# A Nanobody on a Thermotogae Adenylyltransferase: The Interface, Side Chain by Side Chain

## The target and its site

Our target is a probable nicotinate-nucleotide adenylyltransferase from Thermotogae, an enzyme family that works in NAD synthesis. The sequence shown may be one domain of it.

Target sequence: MSSNTDCRYGIFGGTFDPVHNGHLIVATTALEALGLDKLYVVPAYVQPLKAGRSVAEFRIRLEWLQRSFCGNERIEVSAVESQFDSYSYTLLTVEHYSRLHDSKPFLLIGADSLKSFDRWYRYRQLLNSANLAVYPRNGIDISCELQRLGISSGFSVLSEVPVVEISSSVIRKRCSAGLSLNGFVPCVISDEVYQHYKK

The binder is a nanobody, numbered sequentially along the chain shown.

Starting nanobody: QVQLVESGGGLVQAGGSLRLSCAASRSIFRIGAMGWYRQAPGKQRELVADIFINGRTDYADSVKGRFTIARDNAKNTAYLQMNSLKPEDTAVYYCNAHGPSDGLPALWGQGTQVTVSS

A model of the two together, with the target as the first chain:
């Protein structure tokens, strides 16, 4: 068992509303490409004021993640953002695990997230606190976005991770249209996901 | 539209005090964090202090013990009490606000000049 100070680890954040097979592929291939000992999958905490109208409750999204990532000892689903009392800032998650491991994480983000990265809470401090690992998304020029953000070091481009064109919004649309989720979400959660979003 | 309205800057002698305020007018989303950054000539913008909706605070090391941040959640307003001011505190101070999660638009004020004379 390695010490916390020797652990090479990543953080994969998102809303996961719902989680889908694209997330699983990204998590698996990024873990391999970065040589990670551990990957934390971290759902954003969102208060359920209107969760049934726009975002599934945190408890439900967490449970779907736990069932979807079952079977990989190096992947851990984390509820840590529920401890932040009504907000979900990635910097706080990074700080939590940096203290635990006494080292910086790799922070996994999709290329599409680069477009708004400079709006993230204390994004410059976040860049100093984590090794940014960007996986490809359709139609996004990663080099162009990094240049626009002024990011010249402290990042990895994960070209080995497949471009996966599945999104949570596509899943939700398929549910409301009565279309199959086969191949889109893990079978273990498919019926629950369908029943949740079919309304 | 949503704007941040800043006030309270000016010129003060070293050792003096100033109080900055920042109000988020007509916000369409809940403000999870508010705070100040500052930028001295020729330097990068740096965090001074912020405060979360639950009252938790965070301060830059250079201002701990001298500055105090507070917020009035009902008014979406934050206040920065700056005591024992030093010439090194001279900068443009920018108010900043964020929604409850990453990816929502960050709000920035236009900045207010604070000048501390020796």
């Amino acid at each position: 068992m390695s010490s916390n100070t020797d652990c090479r680890y990543g953080i994969f954040g998102g809303t996961f509303d719902p989680v889908h097979n694209g997330h699983l592929i990204v998590a698996t291939t990024a873990l391999e490409a970065l040589g990670l000992d551990k990957l934390y999958v971290v759902p954003a905490y969102v208060q359920p004021l209107k969760a049934g109208r726009s975002v599934a409750e945190f408890r439900i999204r967490l449970e779907w993640l736990q069932r979807s990532f079952c079977g990989n000892e190096r992947i851990e689903v984390s509820a840590v953002e529920s401890q932040f009392d009504s907000y979900s800032y990635t910097l706080l998650t990074v700080e939590h695990y940096s203290r635990l491991h006494d080292s910086k994480p790799f922070l996994l983000i999709g290329a599409d997230s680069l477009k708004s990265f400079d709006r993230w809470y204390r994004y410059r401090q976040l860049l100093n606190s984590a090794n940014l690992a960007v996986y490809p998304r359709n139609g996004i020029d990663i080099s162009c976005e990094l240049q626009r953000l002024g990011i010249s070091s402290g990042f990895s481009v994960l070209s080995e991770v497949p471009v996966v064109e599945i999104s949570s919004s596509v899943i939700r649309k398929r549910c409301s249209a009565g279309l199959s989720l086969n191949g889109f979400v893990p079978c273990v959660i498919s019926d629950e996901v369908y029943q949740h979003y079919k309304k | 539209q949503v704007q941040l309205v800043e006030s309270g800057g000016g010129l003060v002698q070293a050792g003096g005090s100033l109080r900055l305020s920042c109000a988020a007018s007509r916000s369409i989303f809940r403000i999870g964090a508010m705070g100040w950054y500052r930028q001295a000539p020729g330097k990068q913008r740096e965090l001074v202090a912020d405060i979360f909706i639950n009252g938790r605070t965070d301060y830059a090391d250079s201002v701990k013990g001298r500055f105090t941040i507070a917020r009035d959640n009902a008014k979406n307003t934050a206040y920065l009490q700056m005591n024992s001011l030093k010439p090194e505190d001279t900068a443009v101070y920018y108010c900043n606000a964020h929604g409850p999660s990453d990816g929502l638009p960050a709000l920035w004020g236009q900045g207010t000049q604070v000048t501390v004379s020796s």

Every structure and every outcome here comes from computation; nothing has been measured at the bench.

The site is mostly loop and rich in aromatics. One stretch of the target runs from Phe84 to Tyr89, and another from Arg119 to Arg122, with Thr90, Leu92 and Ser116 on nearby helices. In the starting model, the binder's alanine 33 and histidine 98 rest against the target's Tyr89 and Tyr121, phenylalanine 52 covers Tyr87 and Tyr121, and aspartates 50 and 58 pair with Arg122. Aspartate 102 hydrogen-bonds around Thr90 and Tyr121.

## The CDR3 tip and the CDR2 rim

We begin in CDR3, with glycine 99 to proline. The predicted effect is positive, and this variant becomes the current lead. Residue 99 keeps its backbone hydrogen bond to the target's Tyr89. Nearby, histidine 98 gains hydrogen bonds to Tyr89 and to the backbone of Tyr121, and proline 100 now touches Tyr87. Proline is stiffer than glycine, so a steadier loop may be the reason.

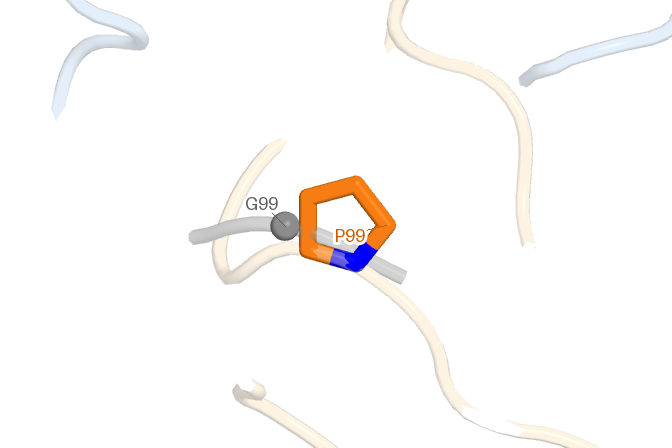
Glycine 99 to proline, with the old side chain in gray and the new one in orange; no target residue is close enough to be drawn. The close-ups each come from a single predicted structure, whose polar contacts are dashed; the text follows the consensus of the predictions, so the two can differ.

Over in CDR2, the next variant carries arginine 56 to tyrosine. It is predicted to be tolerated, ranking about level, so the lead stays. Arginine only grazes the target's Tyr87, Leu92 and Glu95, and tyrosine grazes Tyr87 alone. With so little contact at stake, a small effect seems reasonable.

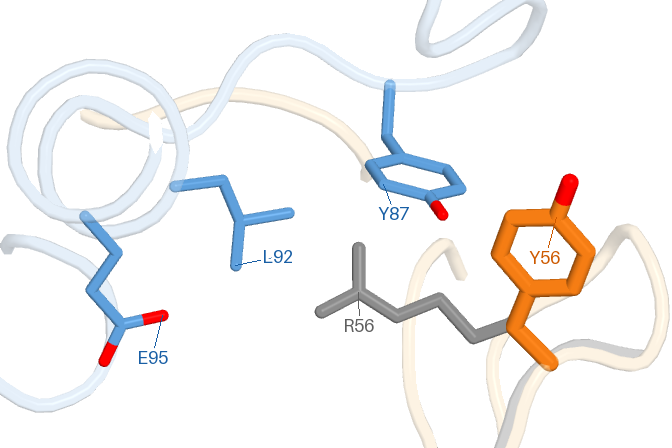
Arginine 56 to tyrosine, near the target's Tyr87, Leu92 and Glu95.

Now a pair: arginine 56 to phenylalanine and proline 100 to methionine. The modelled interaction gets weaker, and the pair is dropped. Methionine keeps the backbone hydrogen bond with the target's Ser88 and the contact with Val46, but trades Tyr87 for Ser86. Phenylalanine 52 also loses Leu92. The lost Tyr87 contact may matter, though the two swaps can't be separated.

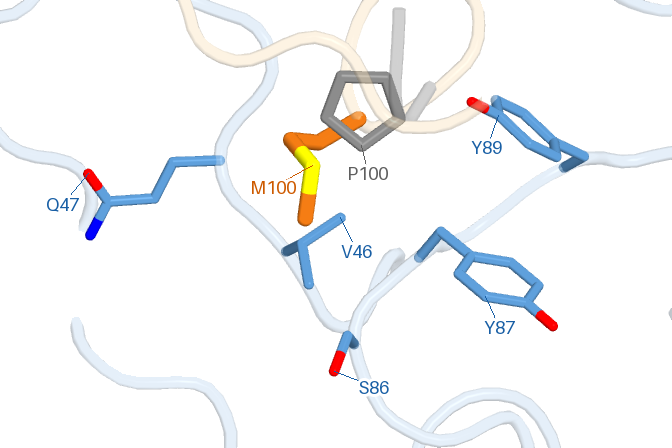
Proline 100 to methionine, near the target's Val46, Ser86 and Tyr87.

Next, glycine 103 to serine. No real change is predicted, and the current lead stands. The glycine brushes the target's Ser116, Arg119 and Trp120; the serine brushes Thr15 and Pro48. Serine 27 and serine 101 pick up contacts, while phenylalanine 52, asparagine 54 and histidine 98 each lose one. Serine is small, which may be why the site absorbs it.

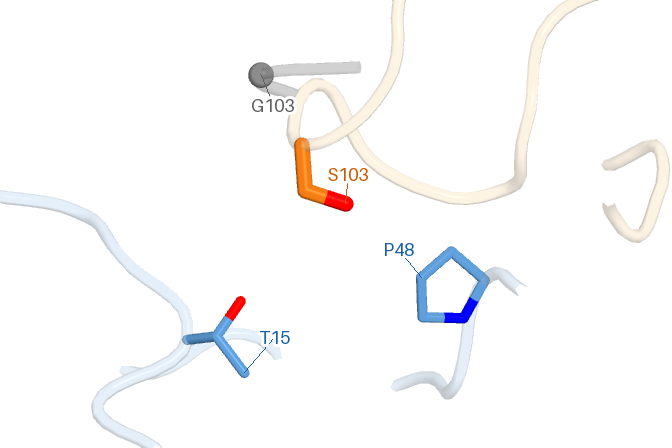
Glycine 103 to serine, with the old binder laid onto the new pose, near the target's Thr15 and Pro48.

Another pair follows: isoleucine 53 to tyrosine and proline 105 to phenylalanine. This one ranks much lower and goes no further. Isoleucine sits against the target's Tyr87, which the new tyrosine merely skims; phenylalanine 105 still covers Arg119. Histidine 98 loses its hydrogen bonds to Tyr89 and Tyr121, and proline 100 loses Tyr87. A bulkier, more polar residue 53 may fit poorly, but phenylalanine 105 could share the blame.

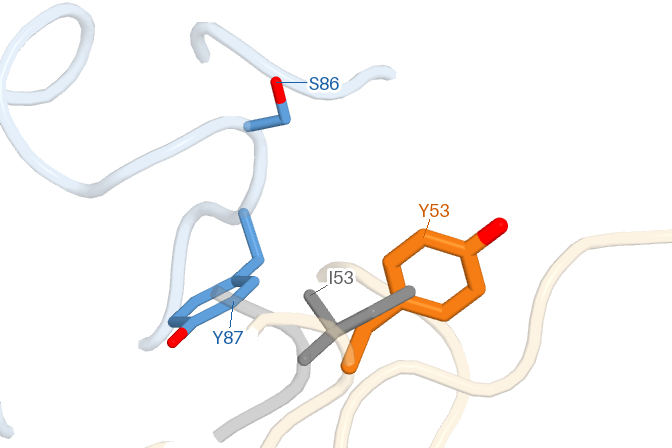
Isoleucine 53 to tyrosine, near the target's Ser86 and Tyr87.

Back at the CDR3 tip, proline 100 becomes glutamate. A loss is predicted, and the lead is unchanged. Glutamate keeps Tyr87 and the backbone hydrogen bond with Ser88, but gives up the target's Val46. Putting a charge where a nonpolar ring met valine is the likely cost.

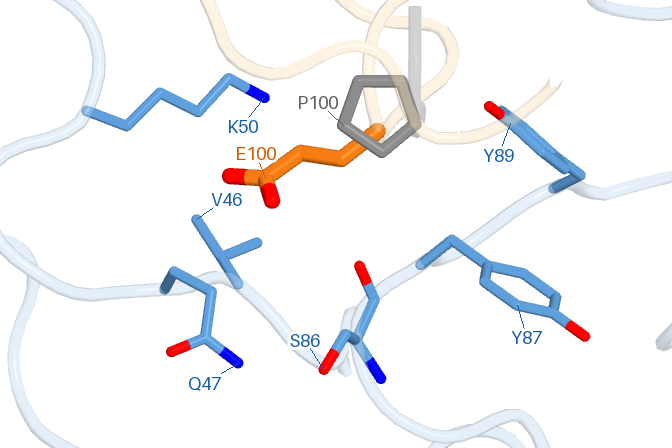
Proline 100 to glutamate, near the target's Val46, Tyr87 and Ser88's neighbor Tyr89.

One position along, serine 101 becomes threonine. This swap is predicted to be advantageous, and it joins glycine 99 to proline in a new current lead. Serine only skirts the target's Val46 and Pro48, whereas threonine rests firmly against both. Phenylalanine 52 also reaches Tyr89. Threonine's extra methyl group plausibly suits this nonpolar patch.

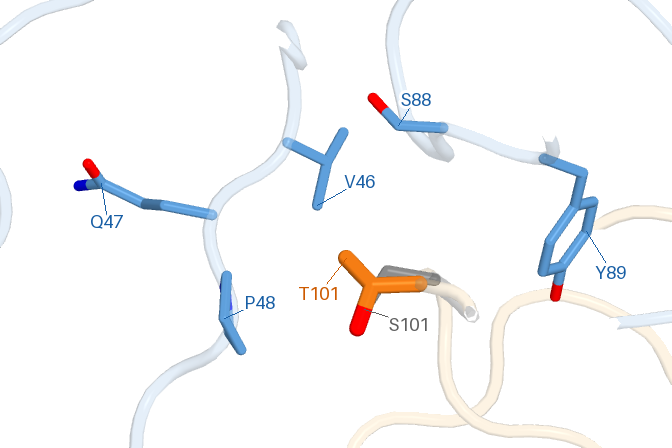
Serine 101 to threonine, near the target's Val46, Pro48, Ser88 and Tyr89.

## The aromatic center

Here is a pair on that lead: phenylalanine 52 to aspartate and threonine 101 to tryptophan. Together they are predicted to be badly damaging, and neither is kept. Phenylalanine 52 touches the target's Tyr87, Tyr89, Leu92 and Tyr121; aspartate keeps only Tyr121. Tryptophan 101 holds Val46 and adds Lys50 and Ser88, but the whole pose shifts, and aspartate 50 loses its hydrogen bond to Tyr121. Losing an aromatic ring among tyrosines probably hurts, although tryptophan's bulk may contribute.

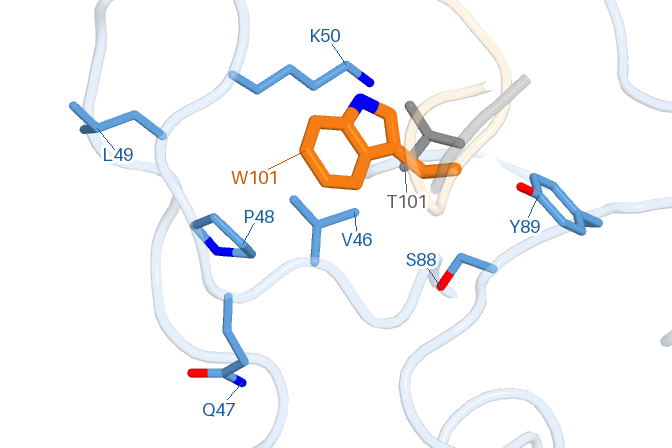
Threonine 101 to tryptophan, near the target's Val46, Lys50 and Ser88.

In CDR1, consider glycine 32 to valine. The modelled interaction gets much weaker, so glycine stays. Oddly, valine makes fuller contact with the target's Tyr87 and Tyr89 than glycine does. Meanwhile aspartate 50 loses its packing on Tyr121, phenylalanine 52 loses Leu92 and isoleucine 53 loses Ser86. The added bulk may be crowding its neighbors.

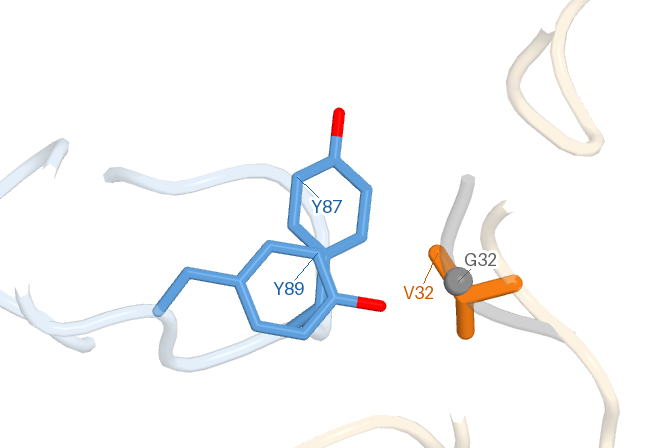
Glycine 32 to valine, near the target's Tyr87 and Tyr89.

We return to position 99, now proline to alanine. A large loss is predicted, and proline remains. The backbone hydrogen bond to the target's Tyr89 survives, but histidine 98 loses its bond to the backbone of Arg119. Aspartates 50 and 58 even gain contact with Arg122. The contacts alone don't account for so large a drop; lost stiffness is a possible reason.

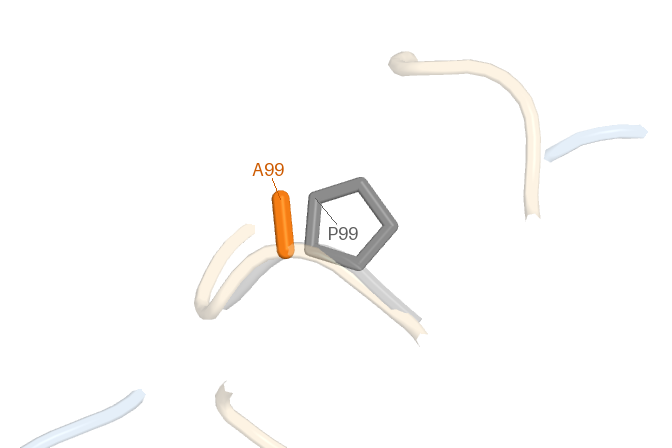
Proline 99 to alanine; no target residue is close enough to be drawn.

## The CDR3 base and the CDR2 ridge

Deeper in CDR3, a variant combines aspartate 102 to tryptophan with glycine 103 to aspartate. It ranks far lower, and the lead holds. Aspartate 102 hydrogen-bonds to the target's Thr90 and to the backbones of Thr90 and Tyr121; tryptophan has none of these and leans on Gly14, Ala44 and Trp120 instead. At 103, the backbone hydrogen bond with Arg119 disappears. Swapping a small charged group for a large ring likely costs those bonds, but the shares of the two swaps are unknown.

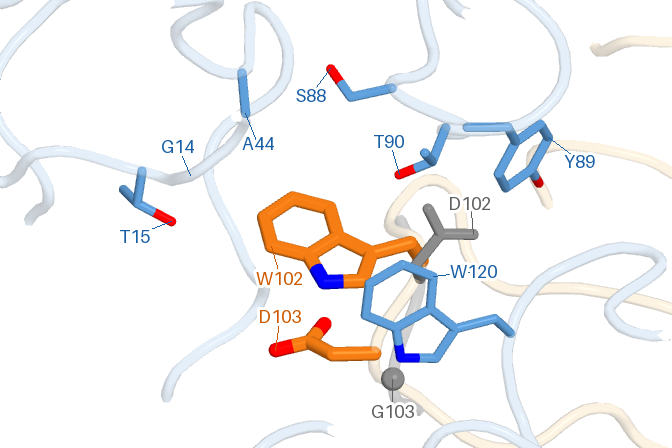
Aspartate 102 to tryptophan and glycine 103 to aspartate, near the target's Gly14, Ala44, Thr90 and Trp120.

On CDR2, isoleucine 53 becomes valine. The predicted effect is close to nil, and isoleucine is retained. Both side chains rest on the target's Ser86 and Tyr87. They are alike in character and nearly alike in size, which fits the result.

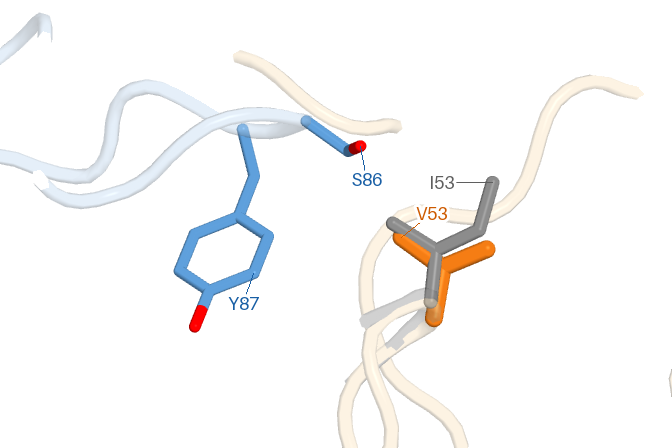
Isoleucine 53 to valine, near the target's Ser86 and Tyr87.

Glycine 103 comes up again, this time to glutamate. It is predicted to be strongly damaging, and glycine stays. The backbone hydrogen bond with the target's Arg119 gives way to a hydrogen bond with Thr15, while phenylalanine 52 loses Leu92 and isoleucine 53 loses Ser86. Glutamate is much larger than serine and charged, and either trait may be what the site refuses.

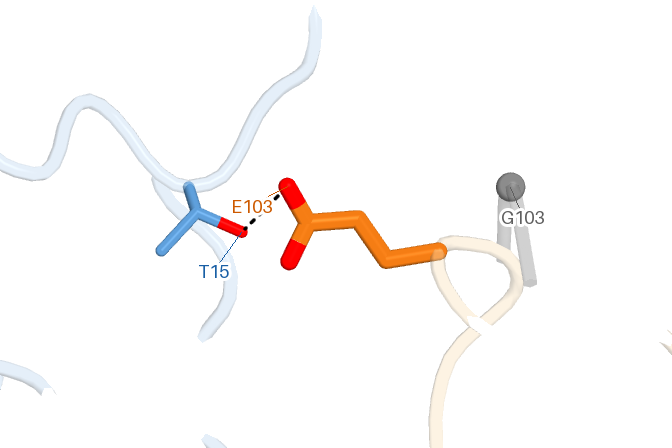
Glycine 103 to glutamate, with the old binder laid onto the new pose, near the target's Thr15.

Then aspartate 102 to asparagine, a near match in size. Even so, a large loss is predicted, and aspartate is kept. Asparagine still bonds to the target's Thr90 and touches Trp120, but the hydrogen bonds to the backbones of Thr90 and Tyr121 are gone. Since size barely changes, the lost negative charge is the natural suspect.

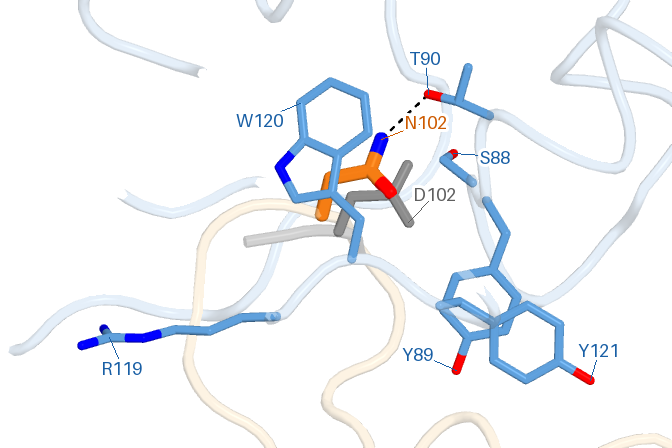
Aspartate 102 to asparagine, near the target's Thr90, Trp120 and Tyr121.

Two swaps now arrive together: alanine 33 to valine and asparagine 54 to leucine. The predicted gain is large, and both enter the new current lead. Valine 33 still meets the target's Tyr89 and Tyr121, though its backbone hydrogen bond to Tyr89 is lost. Asparagine 54 had a hydrogen bond to Tyr87; leucine instead spreads over Tyr45, Asp85, Ser86 and Tyr87. Arginine 56 gains a backbone hydrogen bond with Asp85, while aspartate 58 loses its salt bridge with Arg122. Greater nonpolar contact may explain the gain, but this variant can't divide the credit.

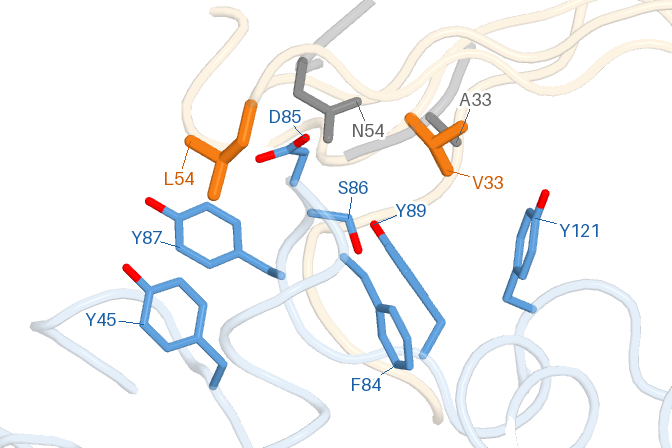
Asparagine 54 to leucine and alanine 33 to valine, near the target's Tyr45, Asp85, Ser86, Tyr87 and Tyr89.

The next variant pairs leucine 54 to asparagine with proline 99 to glycine, restoring the starting residue at both positions. It ranks far lower, and the lead is unchanged. Asparagine regains its bond to the target's Tyr87 but gives up Tyr45, Asp85 and Ser86, and arginine 56 loses Asp85. The salt bridge from aspartate 58 to Arg122 returns without rescuing the score. Less nonpolar cover and a looser loop may both contribute.

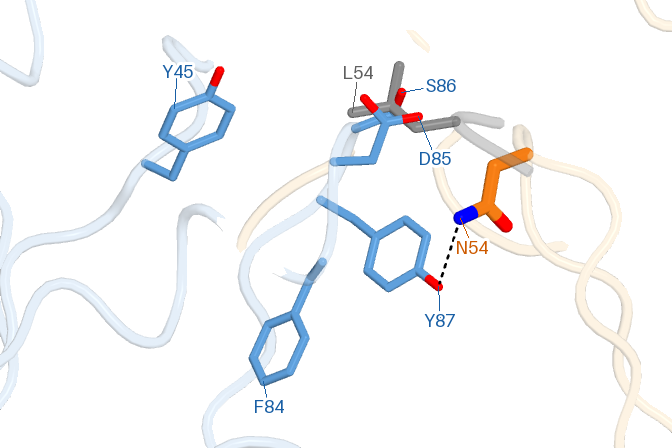
Leucine 54 to asparagine, near the target's Tyr45, Asp85, Ser86 and Tyr87.

In CDR1, valine 33 becomes isoleucine. The two are predicted to perform about equally, and valine stays. Either one rests on the target's Tyr89 and Tyr121, and one extra carbon seems to add little.

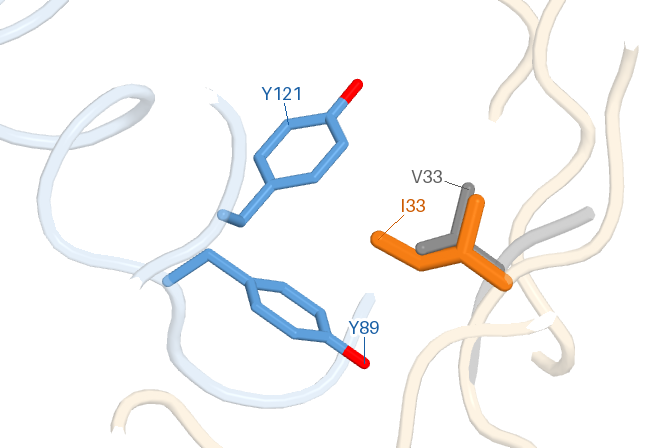
Valine 33 to isoleucine, near the target's Tyr89 and Tyr121.

At the rim again, arginine 56 becomes leucine. The predicted effect is sharply negative, and arginine is kept. In this lead arginine is bonded through its backbone to the target's Asp85 and lies against Asp85 and Leu92; leucine holds none of that. Leucine 54 also loses Ser86 and Tyr87. New salt bridges from aspartates 50 and 58 to Arg122 don't compensate. Losing a positive charge beside Asp85 may be part of it.

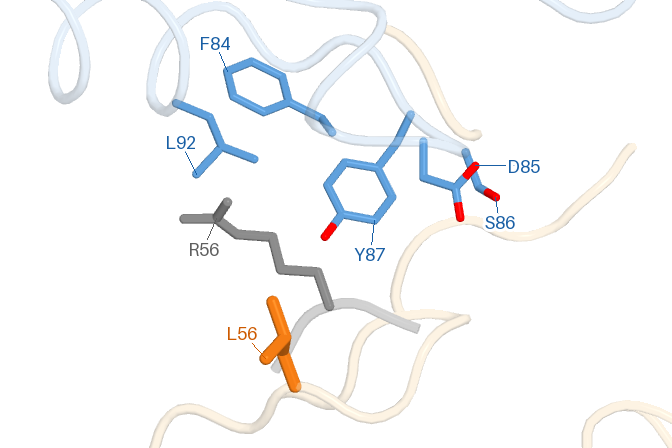
Arginine 56 to leucine, near the target's Asp85, Ser86, Tyr87 and Leu92.

That leaves the best design overall: the start plus alanine 33 to valine, asparagine 54 to leucine, glycine 99 to proline and serine 101 to threonine. It is predicted to rank far above the start.

Final nanobody: QVQLVESGGGLVQAGGSLRLSCAASRSIFRIGVMGWYRQAPGKQRELVADIFILGRTDYADSVKGRFTIARDNAKNTAYLQMNSLKPEDTAVYYCNAHPPTDGLPALWGQGTQVTVSS

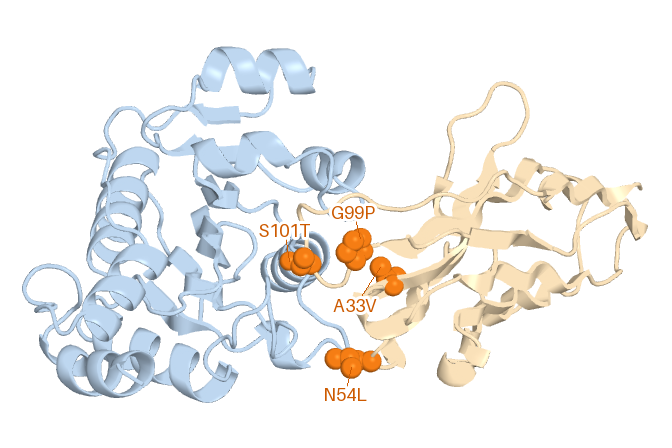
The whole final complex, target pale blue and binder pale orange, with the side chains that differ from the start as orange spheres.

## What this target wants from a binder

The predictions favor a nonpolar surface against the target's tyrosines. At 33, valine and isoleucine serve equally well; at 53, so do isoleucine and valine. Leucine at 54 looks favorable, though it was never tested alone. Phenylalanine 52 touches much of the aromatic patch, but its one replacement came with a second swap.

In CDR3, they favor proline at 99, proline at 100 over glutamate, and threonine at 101. Aspartate 102 needs its charge: even asparagine is predicted to cost a great deal. Glycine 103 tolerates serine but not glutamate, and glycine 32 does not accept valine.

Arginine 56 depends on context. It is replaceable while it only grazes the target, and valuable once it settles against Asp85. The salt bridges to Arg122 seem less decisive, since they come and go without tracking the outcome.

So, on these predictions: keep the center nonpolar, hold the CDR3 tip stiff, preserve the negative charge at 102, and avoid bulk at the glycines.